User: The target is large ribosomal subunit protein uL24, from bacteria.

Target sequence: MALRIRTDDEVLVITGKDKGKTGKVLRVEADRDRVYVAGINIRTKHVKPVPGSSEPGGIVKEEAPVHVSNVALVDPKDGKPTRIRSEVRDGKKVRIAVRSGEVI

Starting nanobody, numbered sequentially: QVQLVESGGGLVQAGGSLRLSCAASGFTLPINGMAWYRQAPGKEREWVAAILVATDITKYADSVKGRFTISRDNAKNTVYLQMNSLKPEDTAVYYCYVYAGRKYWGQGTQVTVSA

Co-folded model of the target and the binder:
Amino acid sequence: MALRIRTDDEVLVITGKDKGKTGKVLRVEADRDRVYVAGINIRTKHVKPVPGSSEPGGIVKEEAPVHVSNVALVDPKDGKPTRIRSEVRDGKKVRIAVRSGEVI
Amino acid sequence: QVQLVESGGGLVQAGGSLRLSCAASGFTLPINGMAWYRQAPGKEREWVAAILVATDITKYADSVKGRFTISRDNAKNTVYLQMNSLKPEDTAVYYCYVYAGRKYWGQGTQVTVSA
Repeated sequence: MALRIRTDDEVLVITGKDKGKTGKVLRVEADRDRVYVAGINIRTKHVKPVPGSSEPGGIVKEEAPVHVSNVALVDPKDGKPTRIRSEVRDGKKVRIAVRSGEVI
Repeated sequence: QVQLVESGGGLVQAGGSLRLSCAASGFTLPINGMAWYRQAPGKEREWVAAILVATDITKYADSVKGRFTISRDNAKNTVYLQMNSLKPEDTAVYYCYVYAGRKYWGQGTQVTVSA
């Protein structure tokens, strides 16, 4: 379906602890309906020091994936969440924000 | 208390430039998108330009493409509209708009372009 979320899209989190935040899609796991979104679902990983290394170890924060149903694409006209549809414009297939008609 | 404060309007001759600013403060929800609208006397308010906060993707109305540039300052929650090659048709009250869970409007700043 041409309406899927893609890398580099801006999405709004519509449920959960990050509700109301937006972020850039970093990676899509299409087979699991999950996406990684910059600054969203940050999890803390404790990395132990490696013996013989000058690296002291510590705390690493990274994005964990979120299910596509928990995010919405945003309308480029104002940043409000929007549904999208596929349309042909100038011989090219584009994603259109339903409410505004703007190309995403 | 949420506030949107526009500045930078004024009187300018055709062909001139102005830079509008809108400072956003008092928001408790994340700002997702920022935009400029304008309203000329006797006309409906029209969308001019917008910028998405997370990606900095910008969009422009056809009437202003190539002449206007929207930008923002992450550190100050401020959006700008650089308006070049101004025409009398650009005369309007310019409104700042922010989406952060709902729509917010500034009170507007007057831009007047004389021939």

Model: All structures and binding outcomes here are computed predictions, not measurements.

User: The first mutant gives the binder aspartate in place of Ala50, valine in place of Leu52 and isoleucine in place of Val53. What happens to binding?

Model: In CDR2, Ala50 rests against target Lys77, Leu52 against target Glu10, Val74 and Pro76, and Val53 grazes that glutamate. Predicted binding falls sharply, with no reliable pose. Lost nonpolar contact or a buried charge could be responsible. The starting design remains the template, the best so far.

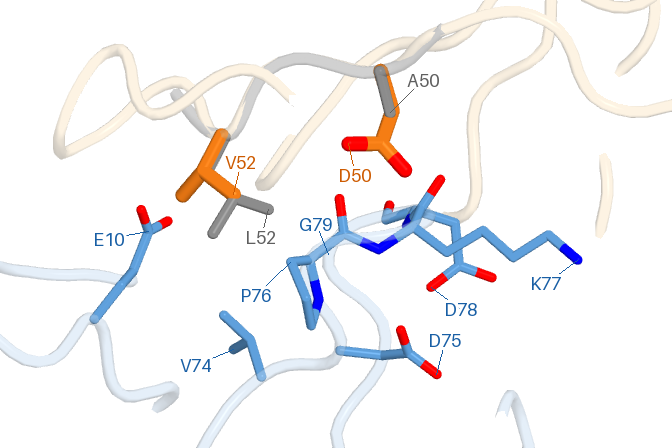
Binder Val52 and Asp50 overlaid on the template's pose near target Glu10, Val74, Pro76 and Lys77, with old side chains gray, new ones orange and target residues blue. Throughout, dashed lines are the polar contacts of just the one model drawn; the text counts only contacts that most of the models share.

User: Evaluate the effect on affinity of threonine in place of Ile57.

Model: This CDR2 isoleucine has no lasting contact with the target. Even so, predicted affinity drops steeply and the binder's placement becomes uncertain. The contacts do not explain why.

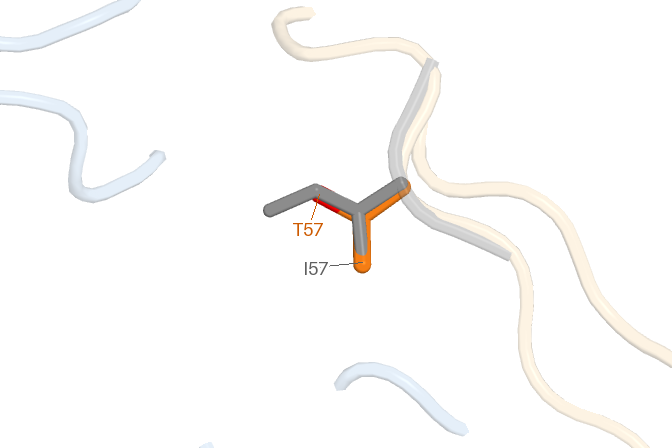
Threonine in place of binder Ile57, overlaid on the template's pose.

User: Assume glycine in place of Asn32, proline in place of Leu52 and aspartate in place of Tyr99. Is binding predicted to drop?

Model: Asn32 in CDR1 touches target Thr22, Leu52 covers the target's Val74 patch, and Tyr99 in CDR3 lies along target Gly79, Lys80 and Pro81. Yes, a large drop is predicted, and no dependable complex emerges. All three side chains shrink, probably giving up packing.

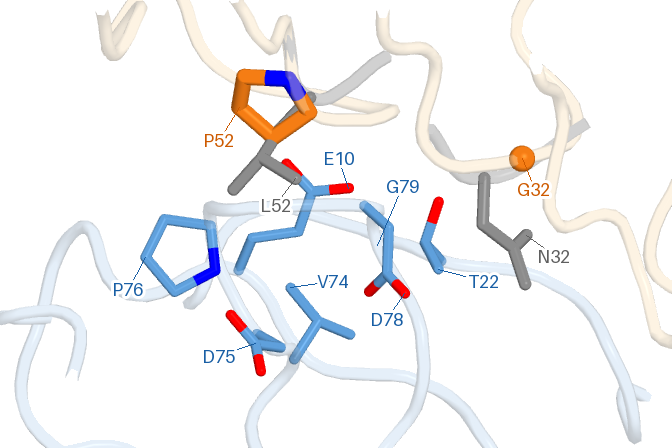
Binder Pro52 and Gly32 on the template's pose, near target Glu10, Thr22, Val74 and Pro76.

User: Does the mutant with histidine in place of Gly33 and glutamate in place of Tyr99 bind more tightly than the template?

Model: Gly33 in CDR1 brushes target Asp78 and Gly79, beside the stretch that binder Tyr99 covers. No, modelled binding is far weaker, without a settled pose. Histidine may crowd the target loop, and glutamate lacks the ring's broad packing surface.

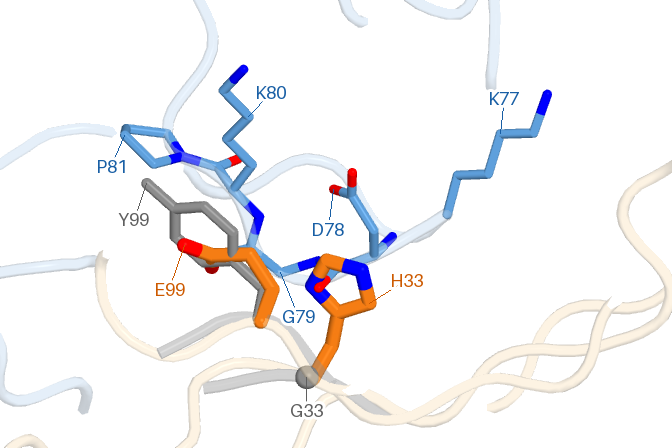
Binder Glu99 and His33 on the template's pose, beside target Lys77 through Pro81.

User: Does leucine in place of both Lys59 and Tyr99 disrupt association?

Model: Lys59 in CDR2 touches target Pro76 and hydrogen-bonds to the backbone of target Val103, while Tyr99 covers target Gly79 through Pro81. Yes, predicted association is badly disrupted, leaving no trustworthy pose. Leucine supplies neither that hydrogen bond nor an aromatic face, and either loss could matter.

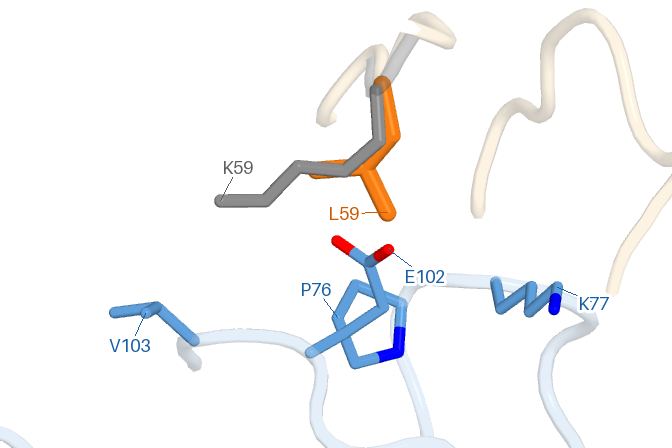
Binder Leu59 on the template's pose, near target Pro76, Lys77, Glu102 and Val103.

User: What happens to binding with threonine in place of Ile57 and glutamate in place of Lys103?

Model: Ile57 makes no steady contact, while binder Lys103 in CDR3 sits near target Lys80, another positive charge. Predicted binding increases, and this mutant becomes the template. Glu103 lies against that lysine and forms a salt bridge, although binder Tyr97 loses its hydrogen bond to target Asp78. Since Thr57 alone fares badly, the gain likely comes from turning repulsion into attraction.

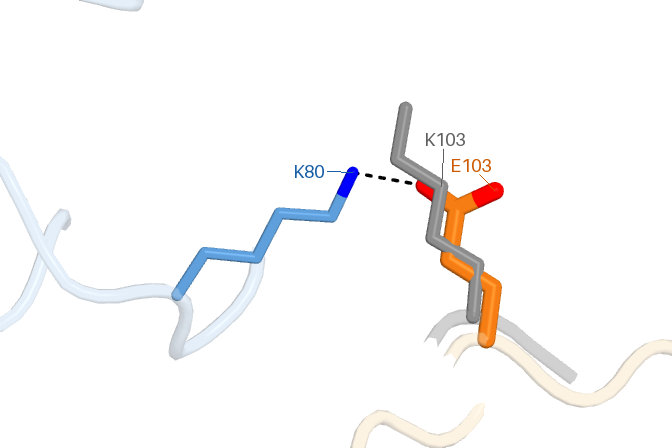
Glutamate in place of binder Lys103, beside target Lys80.

User: Evaluate glycine in place of Asp56.

Model: This CDR2 aspartate has no persistent target contact. Computed affinity increases, so the edit joins the template. Gly56 has no such contact either, but binder Tyr97 gains a hydrogen bond to the backbone of target Asp78. Glycine may let CDR2 bend more comfortably, though the contacts give no direct explanation.

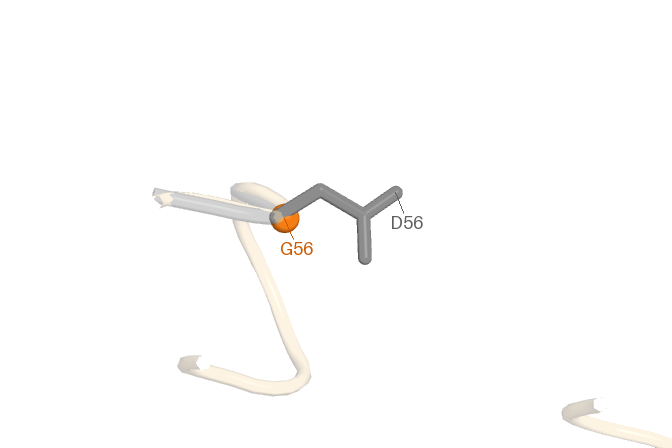
Glycine in place of binder Asp56.

User: Assume valine in place of Lys59 and arginine in place of Tyr97. Is binding predicted to drop?

Model: Lys59 reaches target Pro76 and Val103, and Tyr97 in CDR3 both rests on and hydrogen-bonds to target Asp78. Yes, it is predicted to drop greatly, with no clear docking position. Arginine might seem suited to aspartate, but any attraction apparently fails to offset losing the ring, the lysine's reach, or both.

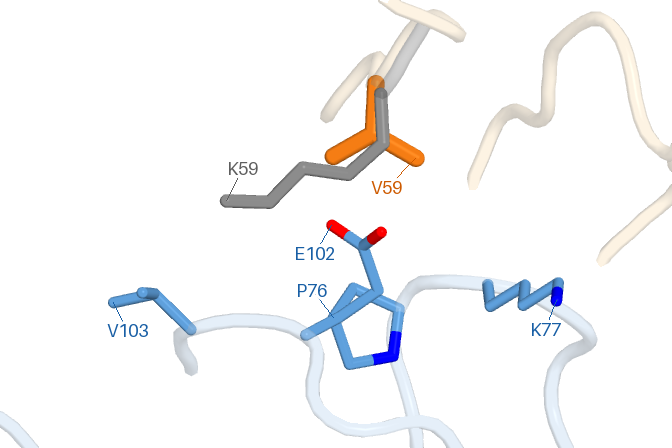
Binder Val59 on the template's pose, near target Pro76, Lys77, Glu102 and Val103.

User: Is binding tighter with methionine in place of Ala35, tryptophan in place of Ala50 and glutamate in place of Ala54?

Model: Ala35 in CDR1 grazes target Lys77, which Ala50 presses against. Ala54 touches target Glu10, Thr22 and Gly23, its backbone hydrogen-bonding to the glutamate. No, predicted binding is much weaker and the pose unresolved. The larger side chains may not fit, and Glu54 could repel target Glu10.

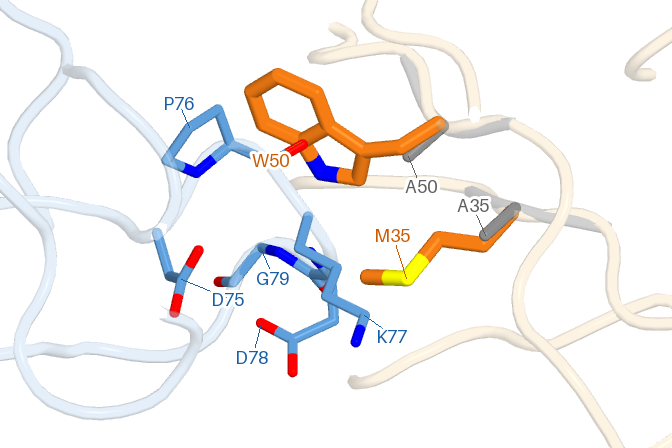
Binder Trp50 and Met35 on the template's pose, beside target Asp75 through Gly79.

User: Do aspartate in place of Leu29, serine in place of Asn32 and aspartate in place of Glu103 disrupt association?

Model: Leu29 in CDR1 has no regular partner, Asn32 touches target Thr22, and Glu103 pairs with target Lys80. No, predicted association improves, and all three edits enter the template. Ser32 still meets target Thr22 and adds packing and a hydrogen bond to the backbone of target Gly79. Asp103 keeps the salt bridge without the packing, and Asp29 makes no steady contact. Binder Tyr97 loses its hydrogen bond, and binder Tyr99 its contact with target Gly79. No single edit can be credited.

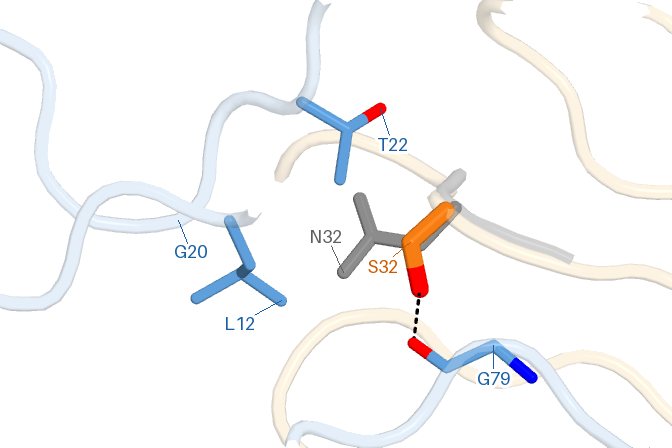
Serine in place of binder Asn32, near target Leu12, Gly20, Thr22 and Gly79.

User: What happens with asparagine in place of Ser32 and alanine in place of Gly33?

Model: Ser32 spans target Thr22 and Gly79, and Gly33 skims target Asp78 and Gly79. Predicted binding stays about level, so the template stands. Asn32 trades target Gly79 for hydrogen bonds to target Thr22 and the Gly20 backbone, while Ala33 still only skims the loop. Packing elsewhere is both gained and lost, and the changes seem to cancel.

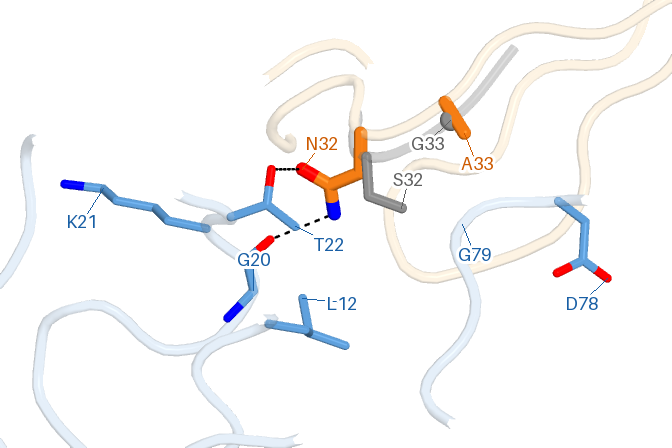
Binder Asn32 and Ala33 near target Gly20, Thr22, Asp78 and Gly79.

User: Evaluate asparagine in place of Ser32 alone.

Model: The serine touches target Thr22 and bonds to the backbone of target Gly79. There is no discernible effect on predicted affinity, and serine stays. Asn32 bonds to the backbone of target Gly20 instead, while binder Tyr99 regains target Gly79. Either small polar residue apparently serves, suggesting that the earlier gain owes more to binder Asp29 or Asp103.

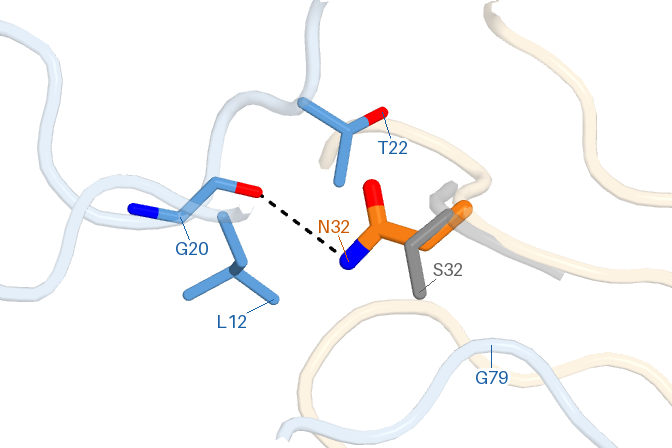
Asparagine in place of binder Ser32, near target Leu12, Gly20, Thr22 and Gly79.

User: Assume leucine in place of Ser32 and glutamine in place of Tyr99. Is binding predicted to drop?

Model: Ser32 bonds to target Gly79, and Tyr99 lies against target Lys80 and Pro81. Yes, a steep drop is predicted, with no convincing pose. Leucine's side chain cannot hydrogen-bond, and glutamine probably covers proline less well than a ring does.

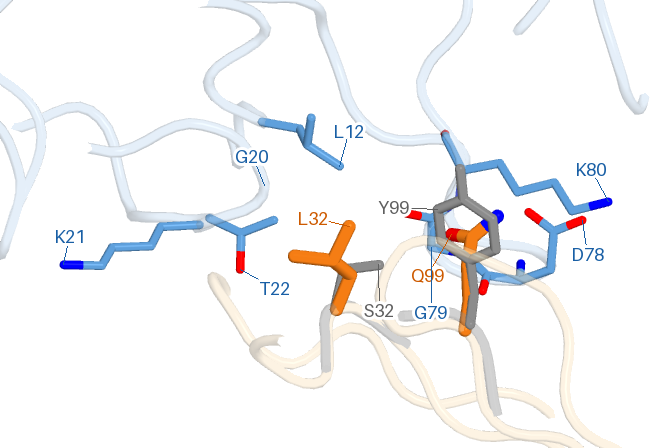
Binder Gln99 and Leu32 on the template's pose, near target Gly20, Thr22, Gly79 and Lys80.

User: Does the mutant with isoleucine in place of Gly33 bind more tightly?

Model: The glycine only brushes target Asp78 and Gly79. No, modelled binding is far weaker, and the binder cannot be placed reliably. Since alanine is tolerated here, there is probably room for a methyl group but not a bulky branched chain.

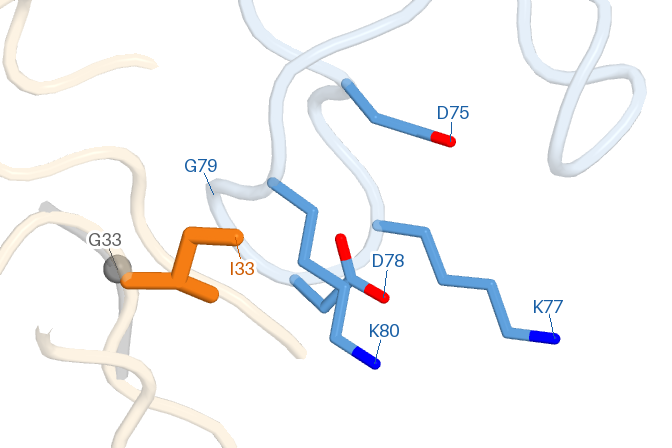
Binder Ile33 on the template's pose, near target Lys77, Asp78 and Gly79.

User: Do methionine in place of Leu52, proline in place of Val53 and leucine in place of Asp103 disrupt association?

Model: Leu52 sits on target Glu10, Val74 and Pro76, Val53 grazes that glutamate, and Asp103 pairs with target Lys80. Yes, severe disruption is predicted, and the new contacts are uncertain. Leucine cannot form the salt bridge, and proline may distort CDR2.

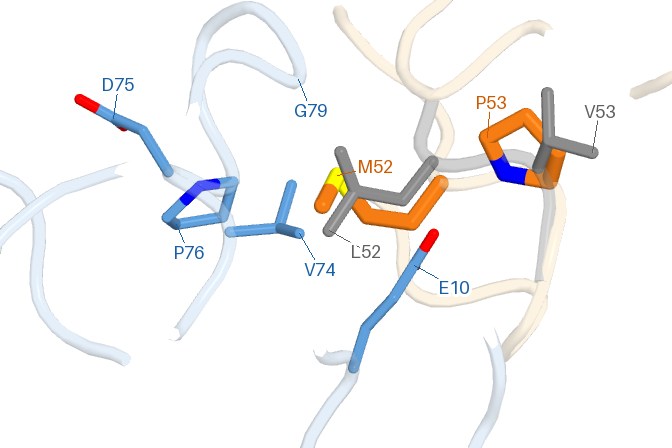
Binder Met52 and Pro53 with target Glu10, Val74 and Pro76.

User: What happens with threonine in place of Pro30, arginine in place of Ala54 and tryptophan in place of Thr55?

Model: Pro30 in CDR1 rests on target Gly20 and Lys21. Ala54 and Thr55 hold target Glu10 through backbone hydrogen bonds, and Thr55 adds a side-chain bond to it and touches target Lys24. Predicted binding decreases greatly, with no well-defined complex. Bulky replacements plausibly break up this cradle around the glutamate.

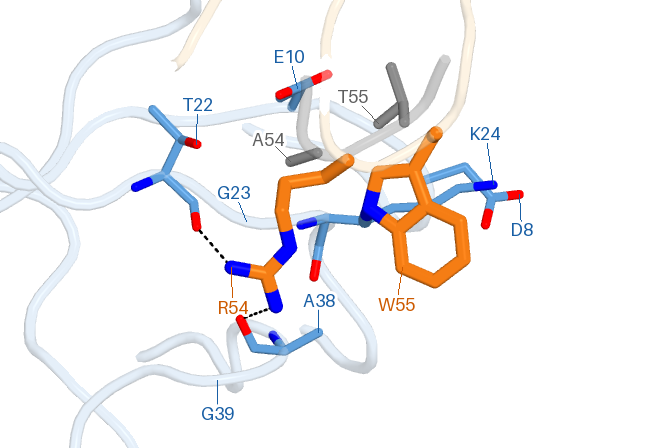
Binder Arg54 and Trp55 with target Glu10, Thr22, Gly23 and Lys24.

User: Evaluate asparagine in place of Ser32, tryptophan in place of Ala35 and lysine in place of Leu52.

Model: Ser32 meets target Thr22 and Gly79, Ala35 just reaches target Lys77, and Leu52 covers target Glu10, Val74 and Pro76. Computed affinity falls sharply, leaving the pose in doubt. Asn32 alone is neutral, so suspicion falls on tryptophan's bulk or lysine's charge against a largely nonpolar patch.

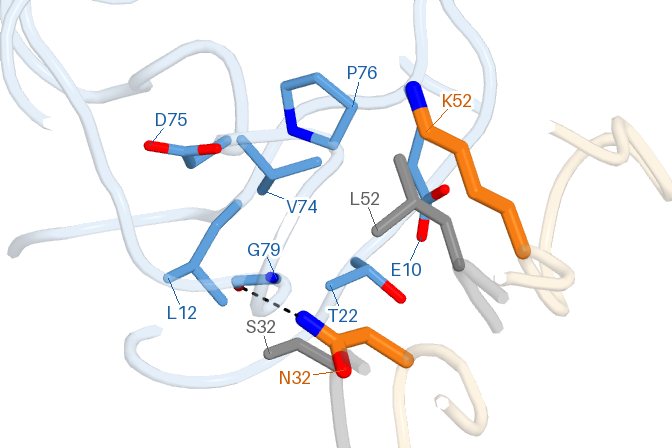
Binder Asn32 and Lys52 with target Glu10, Thr22, Val74 and Pro76.

User: Which design is best overall?

Model: The template carrying Asp29, Ser32, Gly56, Thr57 and Asp103 is predicted to bind far better than the start, with a confidently modelled interface.

Final sequence: QVQLVESGGGLVQAGGSLRLSCAASGFTDPISGMAWYRQAPGKEREWVAAILVATGTTKYADSVKGRFTISRDNAKNTVYLQMNSLKPEDTAVYYCYVYAGRDYWGQGTQVTVSA

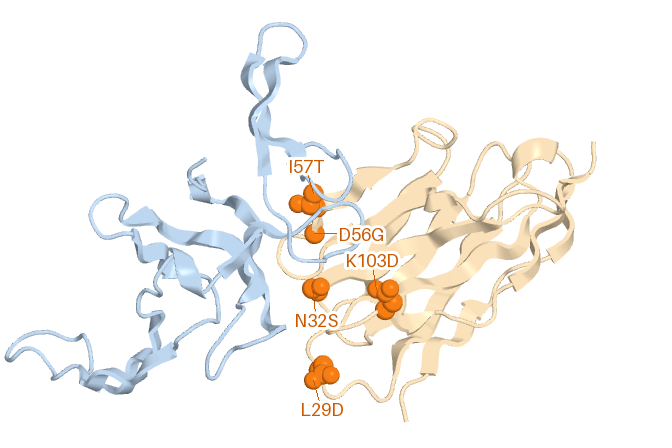
The final complex, with the target pale blue, the binder pale orange and side chains that differ from the start as orange spheres.

User: What does this target want from a binder?

Model: The predictions favor an acidic residue at binder position 103, facing target Lys80. They also favor small Ala54 and hydroxyl-bearing Thr55 around target Glu10, nonpolar Leu52 on target Val74 and Pro76, and serine or asparagine at position 32 beside target Thr22.

Along the target's Lys77 to Pro81 loop, the favored binder keeps small Ala50 and aromatic Trp47, Tyr97 and Tyr99. Its Lys59 reaches the backbone of target Val103, and its Pro30 rests on target Gly20 and Lys21. Most of these positions change only in combination, and framework Trp47 never does, so their individual importance is inferred.

The predictions disfavor bulk at binder position 33, and probably at 35, 50 and 54, along with losing the tyrosine rings or setting a positive charge opposite target Lys80.